Interviewer: The target is a bacterial UPF0033 domain-containing protein: MSESVATLDITREVCPMTYVRTKLRLETLEAGAVLEIILRGSEPLKNVPRSAREEGHEVVSLDAREDGTHRLVLRKQGR

The starting nanobody, numbered sequentially along its chain, is: QVQLQESGGGLVQAGGSLRLSCAASGRTLSDGWMGWFRQAPGKEREFVAAVIWSKDKTYNADSVKGRFTISRDNAKNTVSLQMNSLKPEDTAVYYCAADVKEPSSNTYYAYWGQGTQVTVSS

Here is the predicted structure of the unmutated complex.
């Protein structure tokens, strides 16, 4: 049974909406859930993973894609 | 297919109150959030408040905590923002927003209303 992972596309967002949307989507999830985020640009690449860690979430992976976006995978942690 | 329509903006004196409403048409919002953002001239759009629909839980930005209250009406697919103790710094265009999953994918995109002006005079 394949797992269905929610994806949040923030490639069209700019600061500060990149992390705000990420935070709000995480709040819809339960602890332990995984969220895939598609993002573009140096500012979201720096700030979204950093802000997620500051709020206690796990950065599982961050990988560049051939189309110039990045795939960030977060795991929601309880706090 | 999701449309958001704000109402309730206007001119109010400092210390006063306003109530904004946002009605969503289209898909049910049962697995998402709906909320308010604002943008003053020359500034970045900032988060104000949101309801997490599935948990019936609310969040407020620090700058409005204790003064603004977001609430929802599931029967009308509506959120309201009660704004009390308004300050000139609250002057902005207020936008309703929601994260909605596209039916053909497991991907969430933001949907925005057209905005409603709130002006707080000193």
């Amino acid at each position: 049974m394949s797992e269905s992972v929610a994806t949040l596309d923030i490639t069209r967002e700019v600061c500060p909406m990149t992390y705000v949307r990420t935070k709000l989507r995480l709040e819809t999830l339960e602890a332990g859930a995984v969220l895939e985020i598609i993002l573009r640009g140096s500012e979201p690449l720096k700030n979204v993973p950093r802000s997620a860690r500051e709020e206690g979430h796990e950065v599982v992976s961050l990988d560049a894609r051939e189309d110039g976006t990045h795939r960030l995978v977060l795991r929601k942690q309880g706090r | 297919q999701v449309q958001l329509q704000e109402s309730g903006g206007g001119l109010v004196q400092a210390g006063g109150s306003l109530r904004l409403s946002c009605a969503a048409s289209g898909r049910t919002l049962s697995d998402g959030w709906m909320g308010w953002f604002r943008q003053a001239p020359g500034k970045e759009r900032e988060f104000v408040a949101a309801v997490i629909w599935s948990k019936d839980k609310t969040y407020n930005a620090d700058s409005v905590k204790g003064r603004f209250t977001i609430s929802r009406d599931n029967a009308k697919n509506t959120v309201s923002l009660q704004m009390n103790s308004l300050k000139p710094e609250d002057t902005a265009v207020y936008y309703c927003a929601a994260d909605v999953k596209e039916p053909s994918s497991n991907t969430y995109y933001a949907y925005w209303g057209q905005g409603t002006q709130v002006t707080v005079s000193s």

Designer: All structures and outcomes here come from a prediction model, and real binding may differ.

Interviewer: The first mutant changes I to V at position 52 in CDR2 and, in CDR3, N to H at 106, Y to L at 108 and A to L at 110. On the target, I52 touches E27 and T28, N106 hydrogen-bonds to S4, V5 and T7, Y108 lies against A6 and R25 with backbone bonds to T7, D9 and R21, and A110 touches R21. What happens?

Designer: The calculation has no real preference, so the starting design stays. V52 and L110 keep their predecessors' partners, H106 still bonds to target S4 and T7, and L108 retains R21 and R25. Largely preserved contacts probably explain the tie.

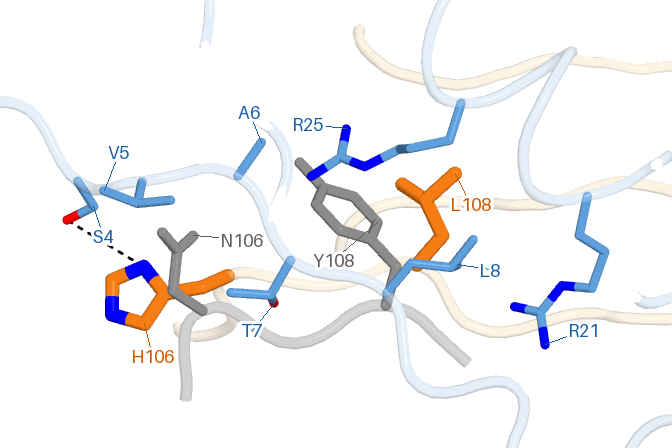
N to H at 106 and Y to L at 108 near target S4, T7 and R25, with old side chains gray, new ones orange and target residues blue. These views use one predicted model apiece and draw its polar contacts as dashes; the text goes by what most predictions agree on, which may be fewer bonds.

Interviewer: What about Y to L at 108 with D to Y at 99, where the CDR3 aspartate forms a salt bridge with target R21?

Designer: That is disfavored by the calculation. Y99 touches and hydrogen-bonds to R21 but cannot balance its charge, and L108 keeps only target R25. Since L108 was tolerated before, the lost salt bridge is the likelier cause.

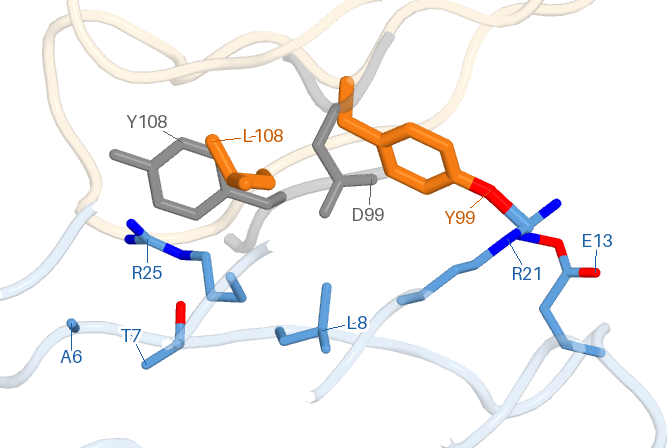
Y to L at 108 and D to Y at 99 near target R21 and R25.

Interviewer: Suppose we change Y to W at 108, beside target A6 and R25, and A to D at 110, beside R21?

Designer: By the model, this mutant is more likely to bind, and it becomes the best design so far. W108 gives up the backbone bonds but lies against target R25 and T28. D110 forms a salt bridge with R21, while binder D99 now pairs with R25. Giving each arginine an acidic partner plausibly helps, though neither change is tested alone.

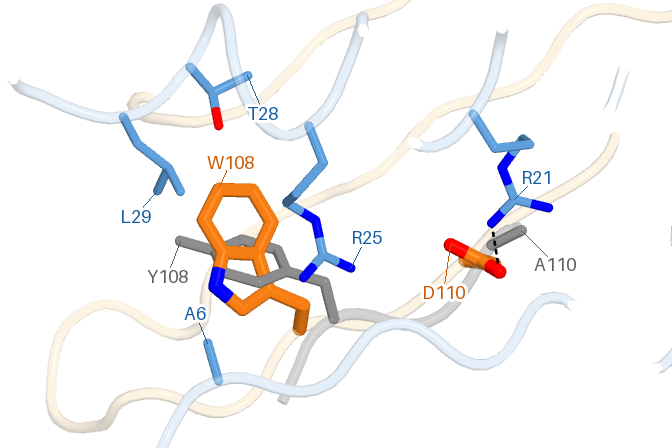
Y to W at 108 and A to D at 110 near target R21, R25 and T28, with the old binder laid onto the new pose.

Interviewer: Building on that, take G to H at 32 in CDR1, A to M at 50, I to R at 52 and D to N at 99. G32 grazes target T28, A50 touches L24, I52 meets E27 and T28, and D99 pairs with R25.

Designer: The calculation strongly disfavors it and cannot place the binder reliably. Larger residues may crowd the target helix, and asparagine lacks the charge that suits R25.

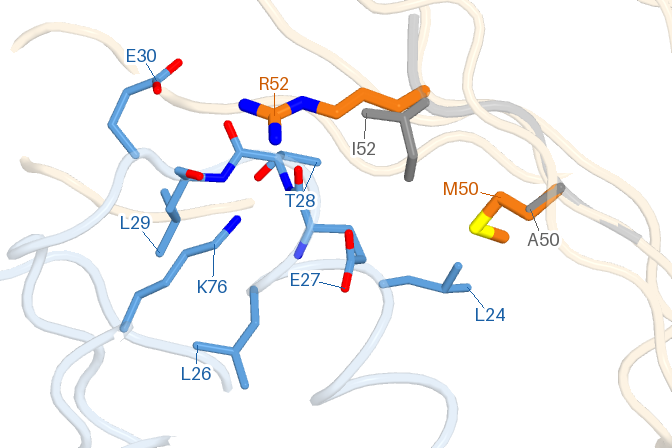
I to R at 52 and A to M at 50, laid onto the earlier pose near target L24, E27 and T28.

Interviewer: And W to I at 33, Y to R at 59, N to W at 106 and D to W at 110? On the target, W33 covers L24 and T28, Y59 touches K23 and bonds to E27, N106 contacts S4 and A6, and D110 pairs with R21.

Designer: Binding is much less likely, by the model. I33 still meets the helix and R59 forms a salt bridge with target E27, but W106 only brushes T7, and W110 lies uncharged against M17 and R21. Binder K55 also loses its bonds to the backbone of target E27 and L29. The new contacts apparently cannot replace the old ones.

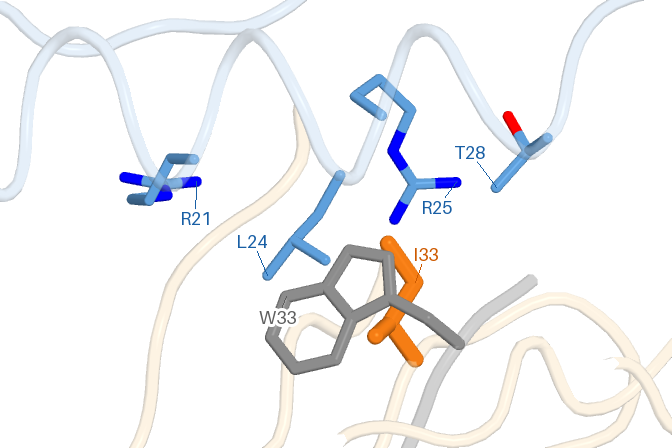
W to I at 33 near target L24, R25 and T28.

Interviewer: How about G to V at 32 and I to P at 52, where the old residues respectively skim target T28 and rest on E27 and T28?

Designer: This pair is heavily disfavored by the calculation. V32 gains nothing, P52 has no lasting contact, and binder K55 loses its bond to target L29. Proline may distort CDR2 as well as remove packing.

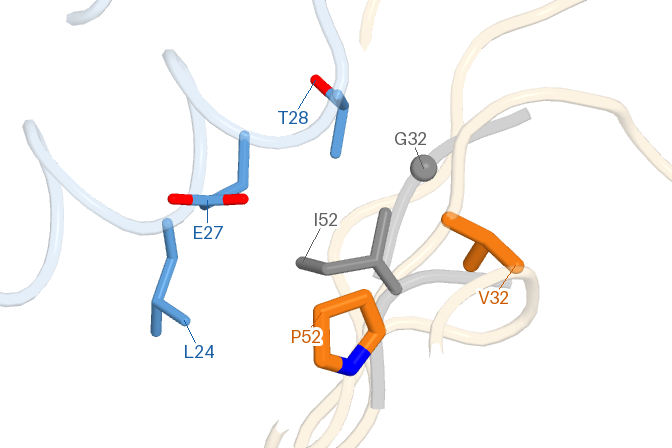
I to P at 52 and G to V at 32 near target E27 and T28.

Interviewer: Next come G to S at 32, D to H at 99, N to Q at 106 and D to S at 110. The originals sit by target T28, R25, S4 and A6, and R21, in that order.

Designer: The model makes this far less likely to bind, with no dependable pose. Leaving the target's arginines without their acidic partners is a plausible cause.

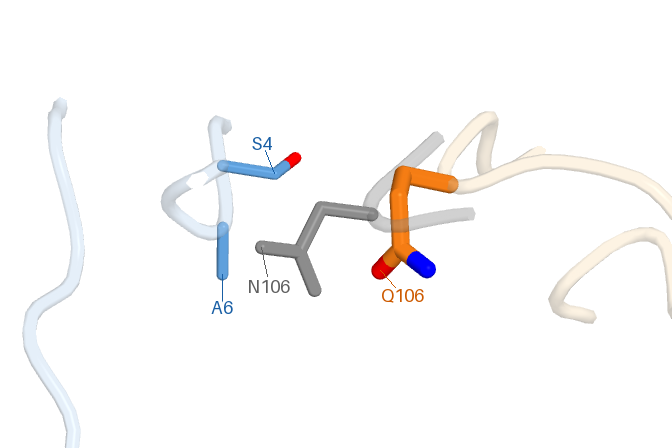
N to Q at 106 near target S4 and A6.

Interviewer: What of W to L at 33, I to M at 52, D to W at 99 and N to L at 106? W33 and I52 cover target L24, E27 and T28, D99 pairs with R25, and N106 bonds to S4.

Designer: It is strongly disfavored, and the calculation settles on no clear arrangement. Greasy side chains at 99 and 106 probably cannot stand in for polar ones, and leucine offers less surface than tryptophan.

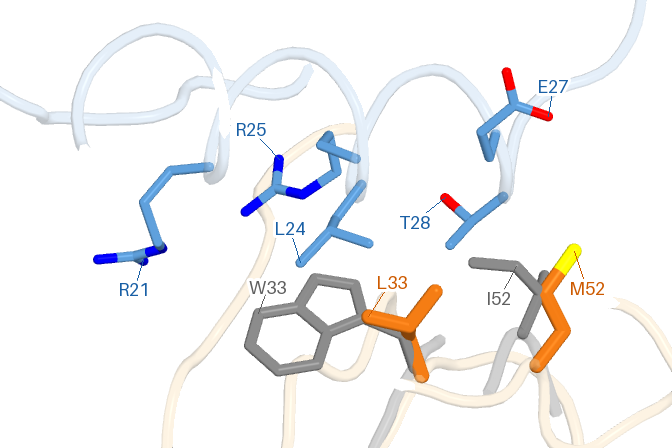
W to L at 33 and I to M at 52, laid onto the earlier pose near target L24, E27 and T28.

Interviewer: Consider K to W at 55 with D to Y at 99. K55 bonds to the backbone of target E27 and L29, close to the similarly charged K76, and D99 pairs with R25.

Designer: Predicted binding becomes much less likely. W55 keeps only the bond to E27, Y99 merely rests on R25, and binder N106 loses target S4 and A6. Any relief from charge repulsion seems outweighed by the lost polar contacts.

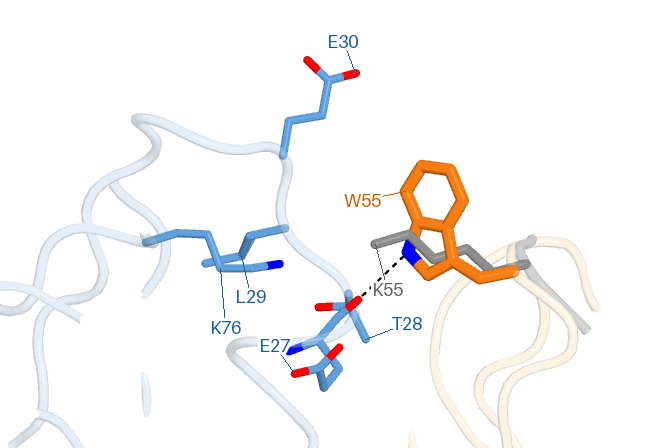
K to W at 55 near target E27, L29 and K76.

Interviewer: And E to R at 102, which has no stable contact, with W to Y at 108, which lies on target R25 and T28?

Designer: The calculation rates it about level, so the best design so far stands. R102 makes no steady contact either, while Y108 rests on R25 and hydrogen-bonds to T28. Either aromatic ring seems to serve here, hinting that D110 mattered in the earlier gain.

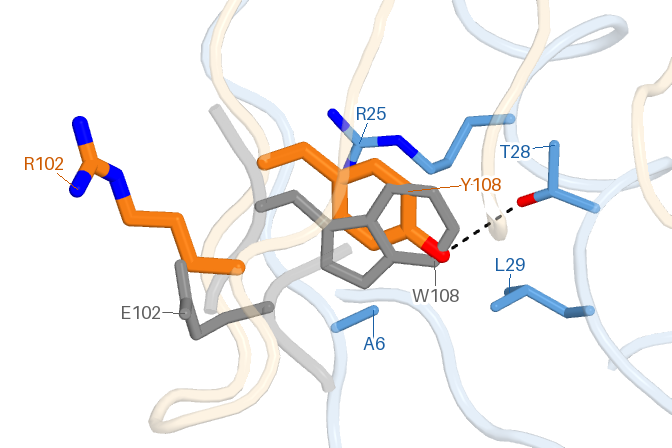
W to Y at 108 and E to R at 102, with target R25 and T28.

Interviewer: Take I to L at 52, against target E27 and T28, and N to K at 106, against S4 and A6.

Designer: This mutant is less likely to bind, by the model. L52 loses T28, and K106 only brushes target E3, V5 and A6, without the hydrogen bond. Since valine kept T28, branching near the backbone may suit position 52.

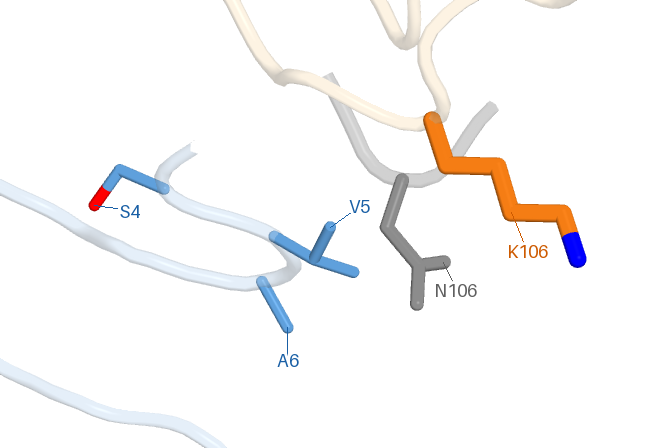
N to K at 106 near target S4, V5 and A6.

Interviewer: What follows from A to F at 50, facing target L24, and W to D at 108, facing R25 and T28?

Designer: The calculation disfavors it sharply and yields no trustworthy pose. Phenylalanine may not fit against L24, and aspartate removes a broad packing surface, even if its charge suits R25.

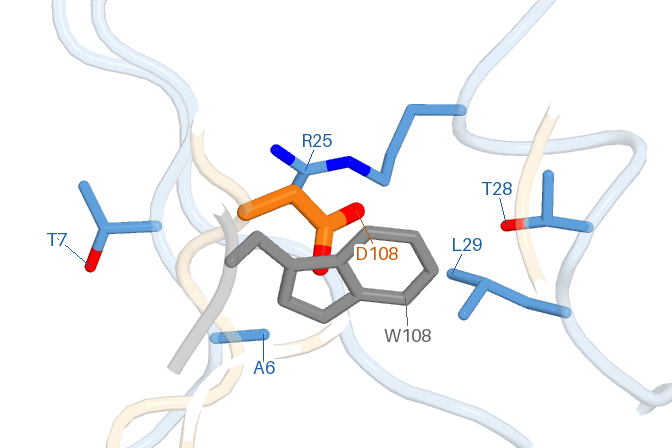
W to D at 108, laid onto the earlier pose near target R25 and T28.

Interviewer: Now G to S at 32, K to R at 57, D to R at 99 and W to V at 108. G32 and K57 lightly touch target T28 and E27 respectively, while D99 and W108 both meet R25.

Designer: By the model, it is far less likely to bind, and its placement is uncertain. Arginine at 99 would face another positive charge, and valine would cover less of R25.

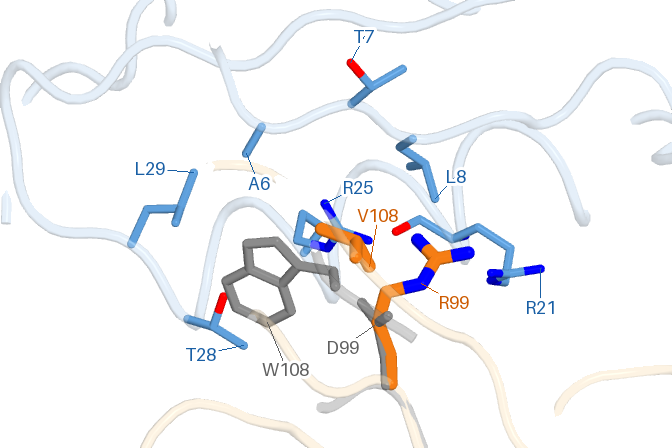
W to V at 108 and D to R at 99, laid onto the earlier pose near target R21 and R25.

Interviewer: How does the model treat A to W at 50, N to V at 106, W to E at 108 and D to W at 110? The old residues contact target L24, S4 and A6, R25 and T28, and R21, respectively.

Designer: They are strongly disfavored, with no reliable complex. Crowding at 50 and the lost pairing with R21 may contribute, and another acid at 108 brings no rescue.

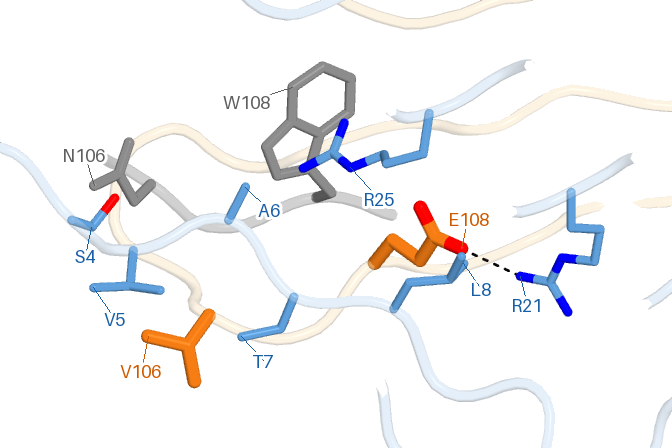
W to E at 108 and N to V at 106 near target S4, A6 and R25.

Interviewer: What about I to S at 52 and Y to H at 59? Both originals rest on target E27, with I52 also reaching T28 and Y59 reaching K23.

Designer: The calculation disfavors them. S52 hardly reaches the helix, H59 loses K23 and the hydrogen bond to E27, and binder K55 loses its bond to E27 too. The smaller side chains probably loosen CDR2's fit.

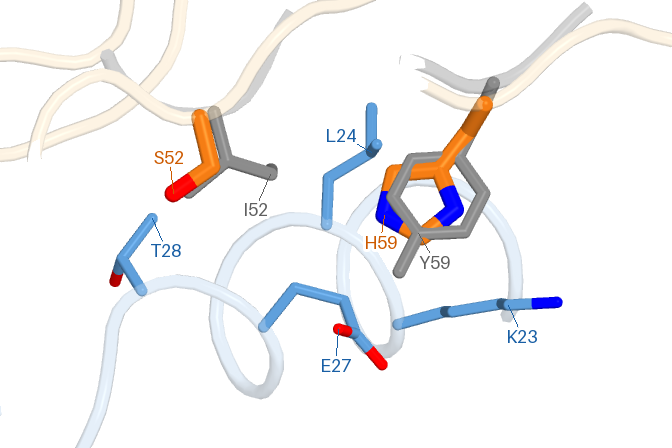
Y to H at 59 and I to S at 52 near target K23, E27 and T28.

Interviewer: And G to T at 32, just touching target T28, with D to R at 99, the partner of R25?

Designer: Binding looks far less likely to the model, which finds no convincing pose. Charge reversal is a natural suspect, though position 32 may also need glycine's flexibility.

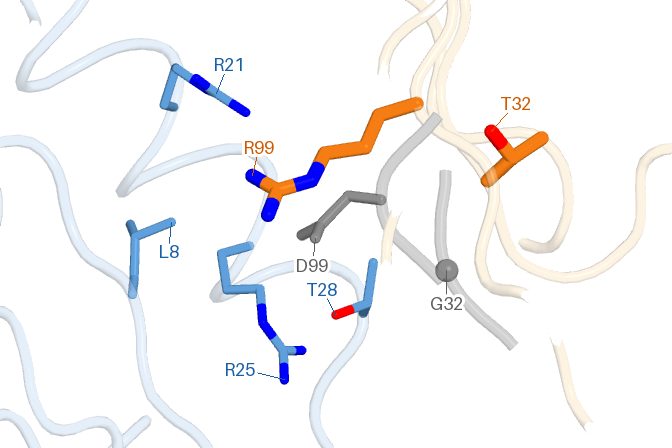
D to R at 99 and G to T at 32 near target R21, R25 and T28.

Interviewer: Suppose we change W to L at 53, S to K at 54 and D to G at 56 in CDR2, plus E to D at 102 in CDR3. None holds a steady contact with the target.

Designer: This mutant is favored by the calculation and becomes the best design so far. The new residues make no lasting contact either, so contacts do not explain the gain. An effect on loop shape is possible.

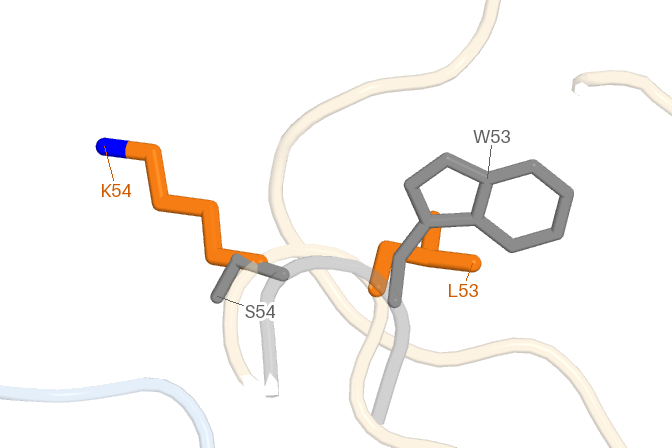
W to L at 53 and S to K at 54, with no target residue close enough to draw.

Interviewer: From there, take G to P at 32, W to E at 33, A to M at 50 and D to Q at 99. G32 skims target T28, W33 and A50 rest on L24, and D99 pairs with R25.

Designer: It is much less likely to bind, by the model, and has no well-defined pose. Glutamate probably suits the greasy L24 poorly, while glutamine cannot form the salt bridge.

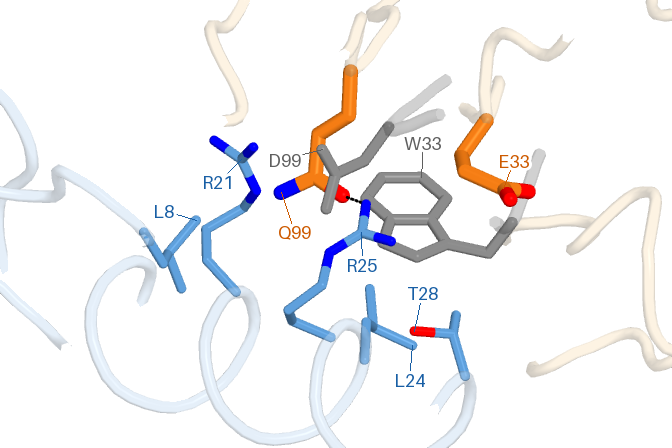
W to E at 33 and D to Q at 99 near target L24, R25 and T28.

Interviewer: Which design is best overall?

Designer: The one carrying L53, K54, G56, D102, W108 and D110, which the calculation strongly favors over the start, with a confidently predicted interface: QVQLQESGGGLVQAGGSLRLSCAASGRTLSDGWMGWFRQAPGKEREFVAAVILKKGKTYNADSVKGRFTISRDNAKNTVSLQMNSLKPEDTAVYYCAADVKDPSSNTWYDYWGQGTQVTVSS

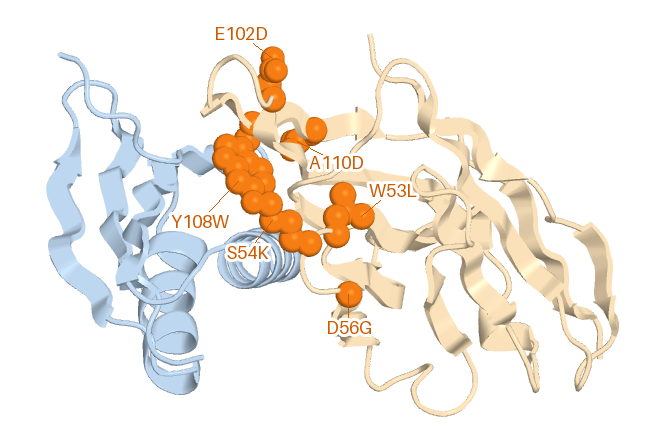
The final complex, with the target pale blue, the binder pale orange and side chains that differ from the start as orange spheres.

Interviewer: So what does this target want from a binder?

Designer: The predictions favor hydrophobic cover for target M17, V20, L24 and T28, supplied by binder W33, A50, I52 and framework F37 and F47, with R45 also against M17. They favor acids at 99 and 110 for target R25 and R21, and an aromatic ring at 108 over R25. At the edges, binder Y59 bonds to target E27, K55 to the backbone of E27 and L29, and asparagine at 106 to S4, where histidine also appears tolerated.

They disfavor mutants that replace G32, W33 or either aspartate, enlarge A50, put an acid at 108, or stray from isoleucine or valine at 52. Because changes always come in groups, these preferences are inferences from recurring patterns.